# Designing a minibinder for an archaeal ArsR family regulator

This site poses two chemical problems at once. An exposed strand edge offers backbone groups that need precisely placed hydrogen-bond partners, while a neighbouring helix presents a greasy face bordered by charges. A binder covering both must make up for the water it displaces.

The target is an ArsR family transcriptional regulator from a Candidatus Woesearchaeota archaeon: MKIKNIIVEIKPLKDVLKEAAGVMEEIKKGRPVKPKEGLSFGSVESFREFFTPRRIELLKVIKHKQPGSIYKLAKLTNRDFKSVAVDINILEKYGLIDTKKVSVNGGYKIKPVFDCDKLRVDIAM

The starting minibinder has 67 residues: QKKYFAFAYKNVTKEEVEMMKKLLKDVSKYEKKSKKLVEEGKITKDEAEYLNSLKTSLKDQLAAQNQ

Computed backbone of the complex, before any changes:
Amino acid sequence: MKIKNIIVEIKPLKDVLKEAAGVMEEIKKGRPVKPKEGLSFGSVESFREFFTPRRIELLKVIKHKQPGSIYKLAKLTNRDFKSVAVDINILEKYGLIDTKKVSVNGGYKIKPVFDCDKLRVDIAM
Amino acid sequence: QKKYFAFAYKNVTKEEVEMMKKLLKDVSKYEKKSKKLVEEGKITKDEAEYLNSLKTSLKDQLAAQNQ
Repeated sequence: MKIKNIIVEIKPLKDVLKEAAGVMEEIKKGRPVKPKEGLSFGSVESFREFFTPRRIELLKVIKHKQPGSIYKLAKLTNRDFKSVAVDINILEKYGLIDTKKVSVNGGYKIKPVFDCDKLRVDIAM
Repeated sequence: QKKYFAFAYKNVTKEEVEMMKKLLKDVSKYEKKSKKLVEEGKITKDEAEYLNSLKTSLKDQLAAQNQ
């Protein structure tokens, strides 16, 4: 299995938008583009507000314990289910985790997946 | 779902909001035909997923500014 690194950037939004517009133009022209996975913030403060200790703990527990459901994840982290579910929705929305539906007794459970080995942070100075 | 491009910004300027709106219009038009373009071999599946991620991220960021 390949080792996955997620790159987090702290840089001005206008630079992100200019880069994204440039990539889009290359795609329109049929030029080869190798899209990369990324998440960007405008400041260290925004980065810290997103990557709270609780969310980082969730990521570590998901990776190392591989819980079969959000309920089990909440139990493993000694947290309220709704609080964990909110964090899981946020982490999935921003591409840090995936979720899978796992069939059980005619229904399903939601299994969180996080297989990243490193979070690398690049700060534009 | 693979998320190629995501951002979370606070205190976005009006100028940046307008940049996002213009880019969102452009990517939305092109993304609508992305499935056909992949089938025709004109763009890759990864490129189509990038365009969808960009569209979704712009929509989410703009929605956050209205709250």

All structures and binding changes here come from computation, not laboratory measurement. Each variant is made from the best binder so far, called the parent, and compared with it.

## Variant 1

Q: Binder Phe5 touches target Val16 and Ala20. Binder Asp26 and Val27 meet target Met24, with the aspartate also near Glu25 and salt-bridged to Lys28. What does Phe5Ala/Asp26His/Val27Ile do?

A: Predicted binding is about the same, and the parent stays. His26 and Ile27 still meet target Met24, but the Lys28 salt bridge and the phenyl ring's contacts disappear, suggesting that neither is essential.

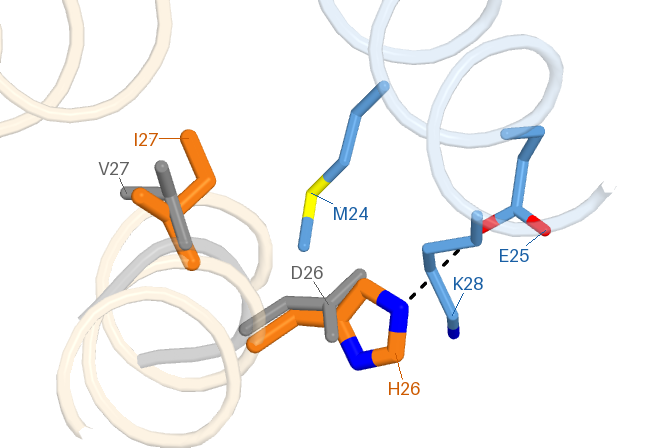
Asp26His/Val27Ile beside target Met24, Glu25 and Lys28, with old side chains gray, new ones orange and target residues blue. In every panel, a dashed line is a polar contact in that particular model; only those that persist from model to model count as bonds in the text.

## Variant 2

Q: Binder Ala6 pairs with the backbone of target Gly38 and Ser40 and touches Tyr94. Binder Lys29 has no regular partner, and Tyr30 rests against target Lys28. How does Ala6Gln/Lys29Glu/Tyr30Met fare?

A: Computed binding holds level, so nothing is kept. Gln6 adds target Leu39 to its contacts, and Met30 adds target Met24 and Ile27. Extra contact need not bring extra benefit.

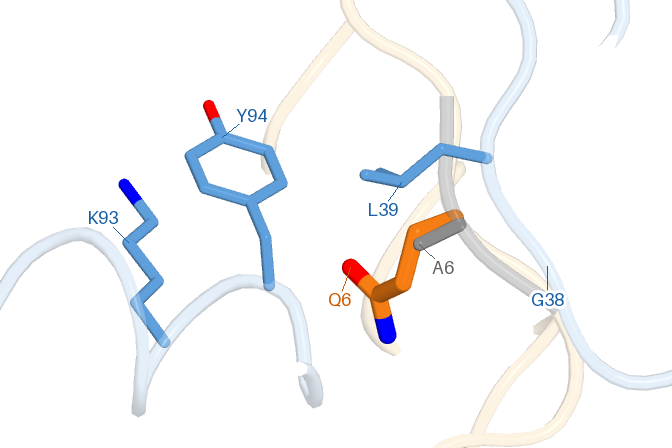
Ala6Gln beside target Gly38, Leu39, Lys93 and Tyr94.

## Variant 3

Q: Binder Lys2 forms a salt bridge with target Glu37, Val12 touches target Leu13, and Asp60 grazes target Lys93. What follows from Lys2Leu/Val12Ile/Asp60Glu?

A: The modelled interaction is essentially unchanged, and the parent remains. Leu2 gives up the salt bridge but gains a backbone hydrogen bond to target Gly95, which may compensate. Both conservative substitutions keep their partners.

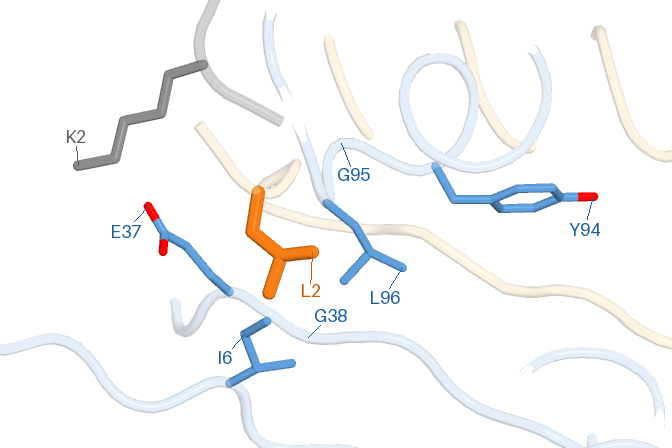
Lys2Leu near target Glu37 and Gly95, with the old binder laid onto the new pose.

## Variant 4

Q: Binder Ala6 lies along the target strand, Tyr30 against target Lys28, and Leu54 against target Ala20. What is the effect of Ala6Tyr/Tyr30Ala/Leu54Met?

A: This is a comparable predicted binder and is not adopted. Tyr6 additionally reaches target Leu39 and Gly95, Met54 reaches target Met24, and Ala30 still meets Lys28. Binder Tyr9 loses its hydrogen bond to target Ser40, possibly offsetting the added packing.

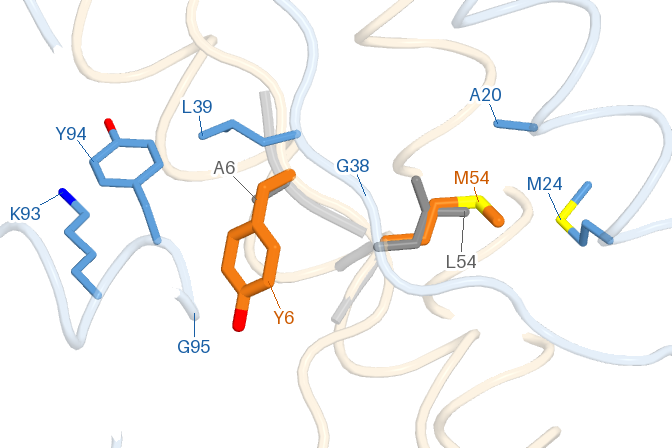
Ala6Tyr/Leu54Met with target Ala20, Met24, Leu39 and Tyr94.

## Variant 5

Q: Binder Glu47 touches target Ile27 and hydrogen-bonds to the backbone of target Val33. Binder Ala6 and Tyr30 contact target Tyr94 and Lys28, respectively. What does Ala6Gln/Tyr30Ile/Glu47Gly do?

A: It is predicted to stabilize the complex and becomes the parent. Gln6 adds target Leu39, Ile30 keeps Lys28, and Gly47 makes only glancing contact. Binder Phe7 now reaches target Val16 and Leu17, so the binder may sit more snugly. Ala6Gln also appeared in variant 2 without a gain, which points to the other substitutions or the combination.

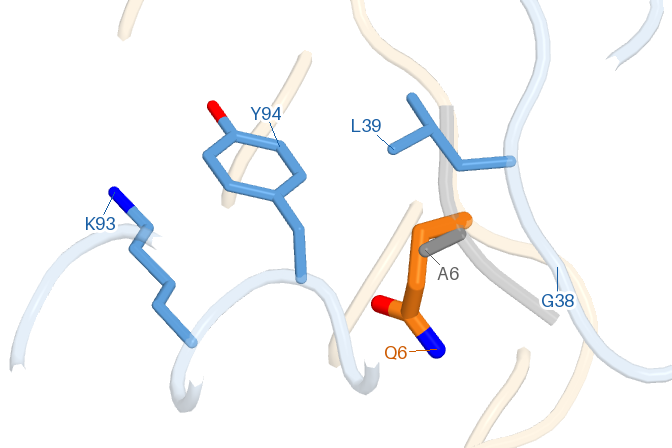
Ala6Gln with target Gly38, Leu39, Lys93 and Tyr94.

## Variant 6

Q: In this parent, binder Phe5 lies against target Glu9, Lys36 and Gly38 through Ser40. Binder Glu39 and Asn52 have no lasting target contact. How does Phe5Gln/Glu39Lys/Asn52Lys compare?

A: Computed binding goes up, and all three substitutions carry forward. Gln5 touches target Val16 and hydrogen-bonds to target Ser40, so an amide may suit this partly polar edge. Neither lysine finds a steady partner, but they make the binder more positive, and their contribution cannot be separated.

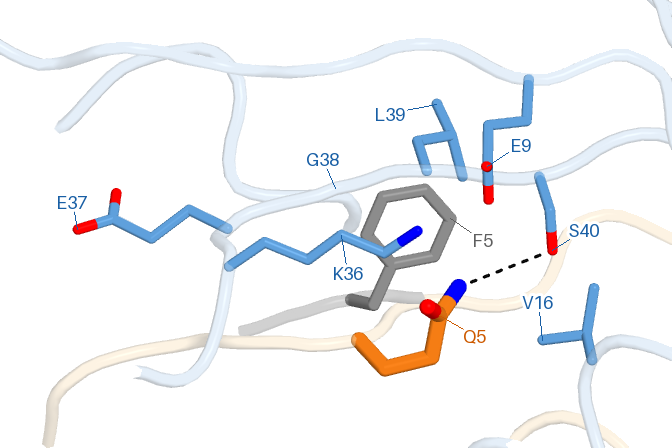
Phe5Gln among target Glu9, Val16 and Lys36 through Ser40.

## Variant 7

Q: Binder Gln6 pairs with the target strand, and Phe7 covers target Leu13, Val16 and Leu17. Binder Tyr9 nestles among target Pro12, Leu13 and Ser40 through Gly42, hydrogen-bonding to Lys11 and Ser40. What happens with Gln6Arg/Phe7Leu/Tyr9Gln?

A: Predicted binding is far weaker, and the parent stays. Arg6 preserves the backbone pairing, but Leu7 retains only target Val16. Gln9 finds new hydrogen bonds while covering less surface. Losing both aromatic rings probably leaves this patch underfilled.

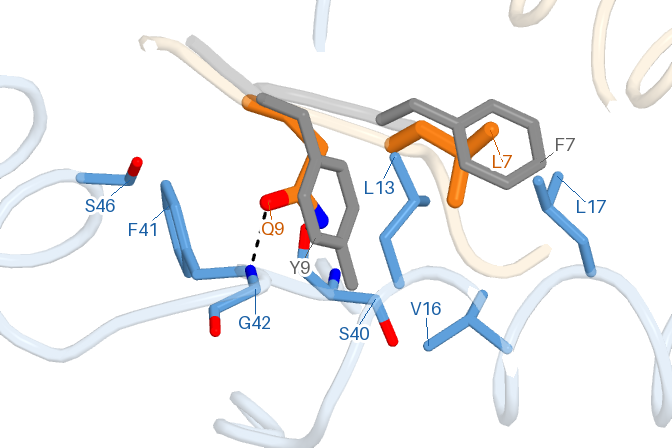
Phe7Leu/Tyr9Gln with target Leu13, Val16, Leu17, Ser40 and Phe41.

## Variant 8

Q: Binder Leu23 touches target Ala21 and Met24, Tyr50 meets target Val23, Ile27 and Pro35, and Leu54 meets target Ala20. What does Leu23Met/Tyr50Trp/Leu54Val do?

A: The modelled interaction gets weaker, so the variant is dropped. Met23 and Trp50 reach more of the target helix, but Val54 loses contact and binder Leu51 leaves target Met24. Redistributing the bulk may spoil the fit between helices.

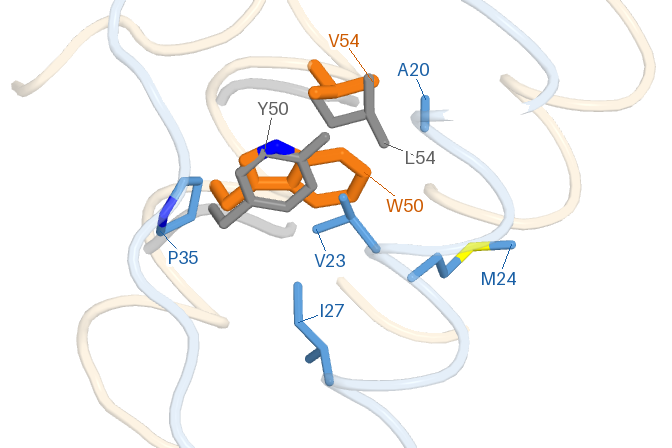
Tyr50Trp/Leu54Val against target Ala20, Val23, Met24, Ile27 and Pro35.

## Variant 9

Q: Binder Lys2 and Glu15 form salt bridges with target Glu37 and Lys14, respectively. Binder Tyr4 touches target Pro35 and Glu37 and pairs with Gly38. How does Lys2Asn/Tyr4His/Glu15Ser fare?

A: It is a poorer predicted binder and is set aside. Both salt bridges vanish, and His4 keeps only target Pro35. Since variant 3 tolerated losing the Lys2 bridge, the other losses, or their sum, seem the likelier cause.

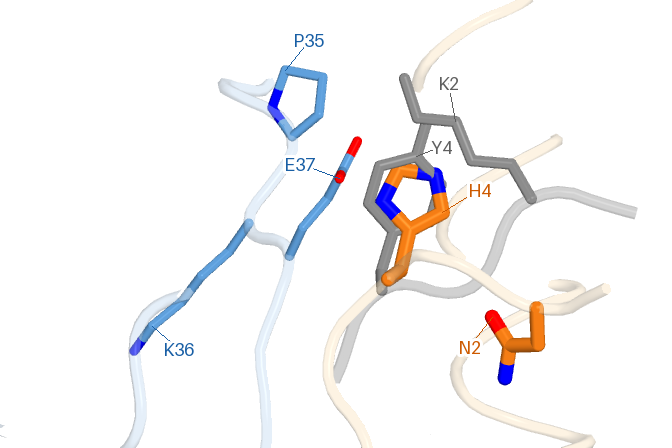
Lys2Asn/Tyr4His near target Pro35, Lys36 and Glu37.

## Variant 10

Q: Binder Glu16 rests on target Leu13 and Lys14, Leu51 meets target Met24 and Ile27, and Leu58 grazes target Leu17. What follows from Glu16Tyr/Leu51Tyr/Leu58Gln?

A: Computed binding goes down sharply, and the parent remains. The variant cannot be placed reliably, so contacts offer no explanation. Two bulky rings and a leucine turned polar might disturb the binder's own helix packing.

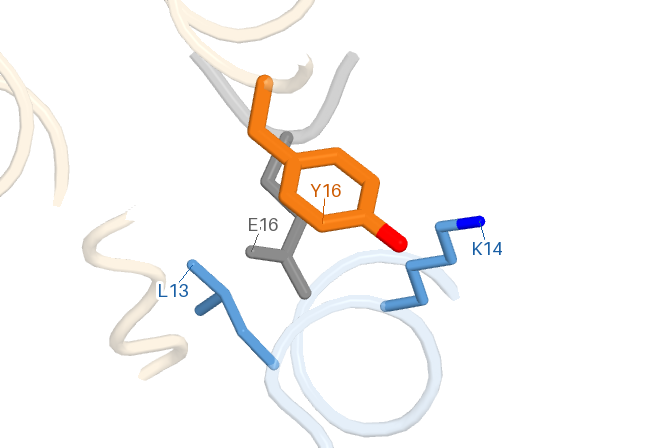
Glu16Tyr near target Leu13 and Lys14, with the variant laid onto the parent's pose.

## Variant 11

Q: Binder Tyr9 hydrogen-bonds to target Lys11 and Ser40, Glu16 touches target Leu13 and Lys14, and Ile30 meets target Lys28. What is the effect of Tyr9Leu/Glu16Gly/Ile30Thr?

A: The set is predicted to destabilize the complex and is not kept. Leu9 touches only target Leu13, Gly16 hardly reaches the target, and Thr30 keeps its partner. Leucine's lack of a ring and hydroxyl probably matters, and glycine may also loosen the binder's first helix.

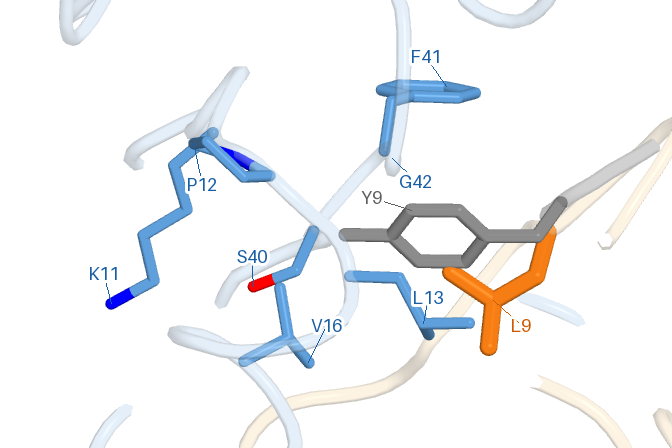
Tyr9Leu among target Lys11, Pro12, Leu13, Ser40 and Phe41.

## Variant 12

Q: Binder Tyr9 sits between target Leu13 and Ser40, Val27 touches target Met24, and Ile43 touches target Ile27. What does Tyr9Leu/Val27Tyr/Ile43Val do?

A: The modelled interaction gets much weaker, leaving the parent in place. The binder shifts, all three new side chains merely brush the target, and binder Gln6 loses its pairing with target Gly38. The drop exceeds that of variant 11, suggesting that the accompanying substitutions matter too.

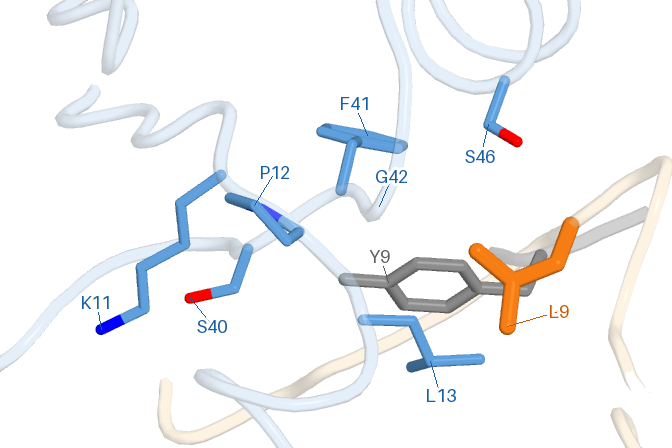
Tyr9Leu with target Lys11, Leu13, Ser40 and Ser46.

## Variant 13

Q: Binder Tyr4 pairs with target Gly38, Gln6 pairs with target Gly38 and Ser40, and Gly47 skims target Ile27 and Val33. How does Tyr4Leu/Gln6Phe/Gly47Lys compare?

A: It is a far poorer predicted binder and is discarded. Lys47 settles against target Ile27 and Val33, but Leu4 moves to target Leu39 and Tyr94, and neither it nor Phe6 pairs with the strand. Lost pairing is the likely cause, though variant 4 shows that position 6 can accept a ring.

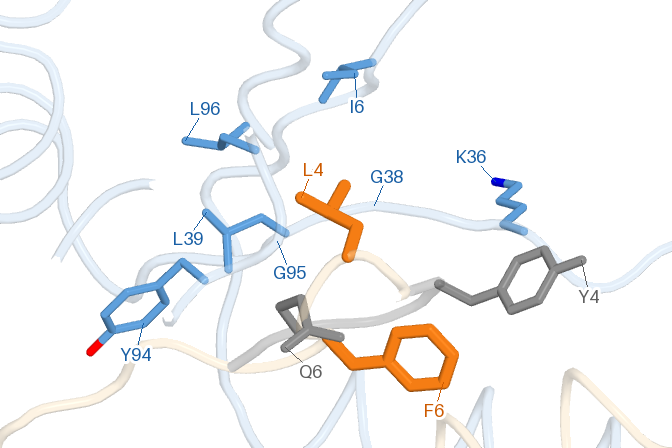
Tyr4Leu/Gln6Phe near target Gly38, Leu39 and Tyr94, with the old binder laid onto the new pose.

## Variant 14

Q: Binder Ala8 pairs with target Ser40 and touches Phe41 and Tyr94. Binder Leu51 covers target Met24 and Ile27, while Asp60 has no regular partner. What happens with Ala8Ile/Leu51Ala/Asp60Asn?

A: Predicted binding is weaker, so the parent stays. Ile8 adds target Leu39 and Phe50, and Asn60 meets target Lys93, but Ala51 loses Ile27. Binder Tyr4 and Gln5 lose their earlier hydrogen bonds, although Gln5 forms others. Bulk at position 8 may displace the strand while alanine thins the helix packing.

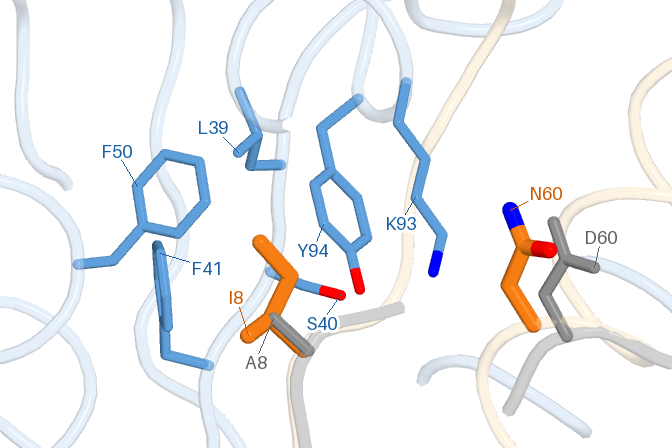
Ala8Ile/Asp60Asn with target Leu39, Phe41, Phe50, Lys93 and Tyr94.

## Variant 15

Q: Binder Phe7 covers target Leu13, Val16 and Leu17, Leu51 meets target Met24 and Ile27, and Leu54 meets target Ala20. What follows from Phe7Gln/Leu51Phe/Leu54Arg?

A: These substitutions are predicted to destabilize the complex greatly, and none is kept. Phe51 and Arg54 retain their partners, but Gln7 only skims its patch. Placing an amide and a charge against this greasy face probably costs hydration with little return.

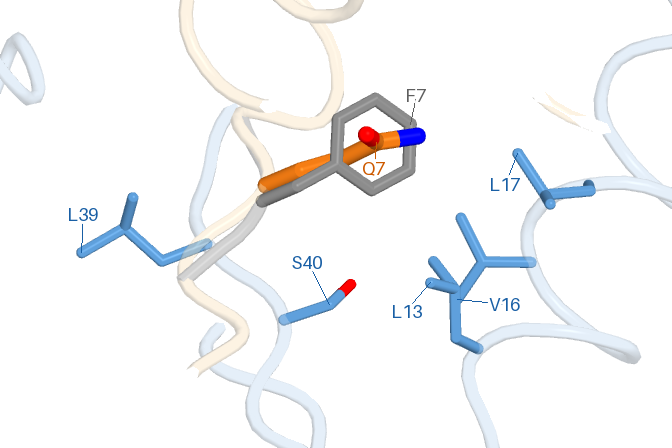
Phe7Gln beside target Leu13, Val16 and Leu17.

## Variant 16

Q: Binder Tyr9 links target Lys11 and Ser40, Ile43 touches target Ile27, and Tyr50 spans target Val23, Ile27 and Pro35. What does Tyr9Leu/Ile43Leu/Tyr50Asp do?

A: Computed binding goes down steeply, and the parent is retained. The binder changes position, Leu9 and Leu43 make only faint contact, and Asp50 keeps just target Pro35. A short carboxylate facing nonpolar residues probably compounds the loss of Tyr9.

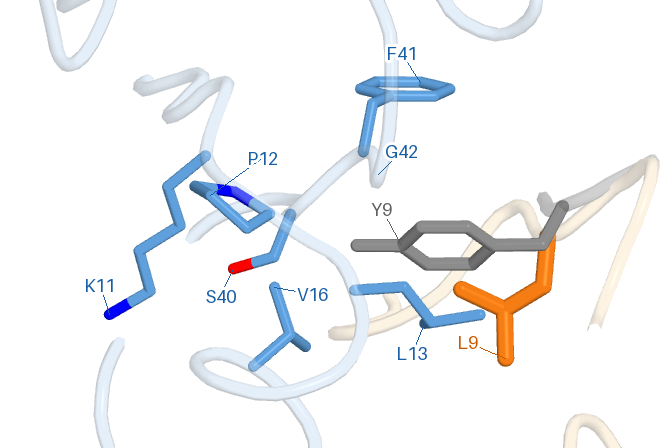
Tyr9Leu near target Lys11, Leu13, Val16 and Ser40.

## Variant 17

Q: Binder Tyr4 and Gln6 both pair with target Gly38, and Gln6 also meets target Leu39, Ser40 and Tyr94. Binder Lys42 grazes target Ile27 and Gly30. How does Tyr4Pro/Gln6Asn/Lys42Arg fare?

A: The modelled interaction gets weaker, and the parent stays. Pro4 touches target Gly95, Asn6 keeps only the backbone bond to target Ser40, and Arg42 remains peripheral. Proline has a constrained backbone and no amide hydrogen, which may fray the pairing.

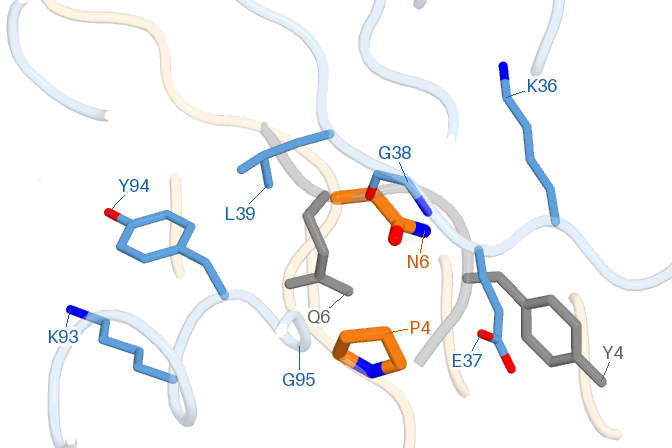
Tyr4Pro/Gln6Asn with target Gly38, Leu39, Tyr94 and Gly95.

## What this target wants

The best design is variant 6: QKKYQQFAYKNVTKEEVEMMKKLLKDVSKIEKKSKKLVKEGKITKDGAEYLKSLKTSLKDQLAAQNQ

It carries Phe5Gln/Ala6Gln/Tyr30Ile/Glu39Lys/Glu47Gly/Asn52Lys. Its interface is confidently modelled, and its predicted binding is far stronger than that of the starting design.

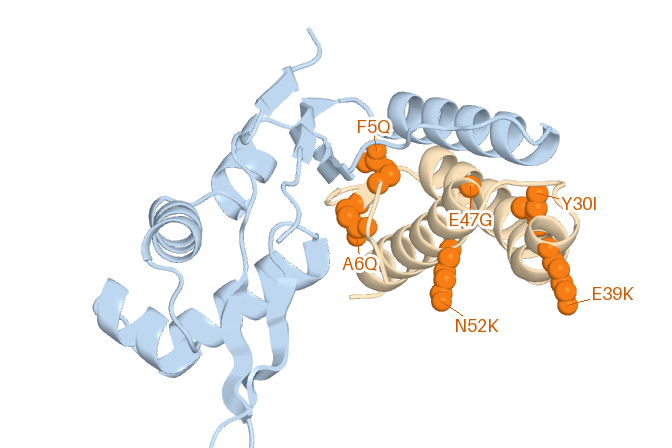
The final complex, with the target pale blue, the binder pale orange and side chains that differ from the start as orange spheres.

The predictions favor a binder whose positions 4, 6 and 8 pair with the backbone of target Gly38 and Ser40. The preferred strand region has Tyr4, glutamines at 5 and 6, and a small Ala8. Two aromatic residues appear to anchor it: Phe7 on target Leu13, Val16 and Leu17, and Tyr9, which combines packing with hydrogen bonds to target Lys11 and Ser40. Every variant replacing binder Tyr4, Phe7 or Tyr9 is a poorer predicted binder, although none of these substitutions is tested alone.

Along the target helix from Leu17 to Ile27, the predictions favor a well-fitted, largely nonpolar surface made of binder Met19, Met20, Leu23, Val27, Ile43, Tyr50, Leu51 and Leu54. Binder positions 2, 26 and 30 seem more forgiving. The models argue against proline in the pairing segment, small or charged replacements at positions 50, 51 and 54, and extra bulk that gains contacts at its neighbours' expense.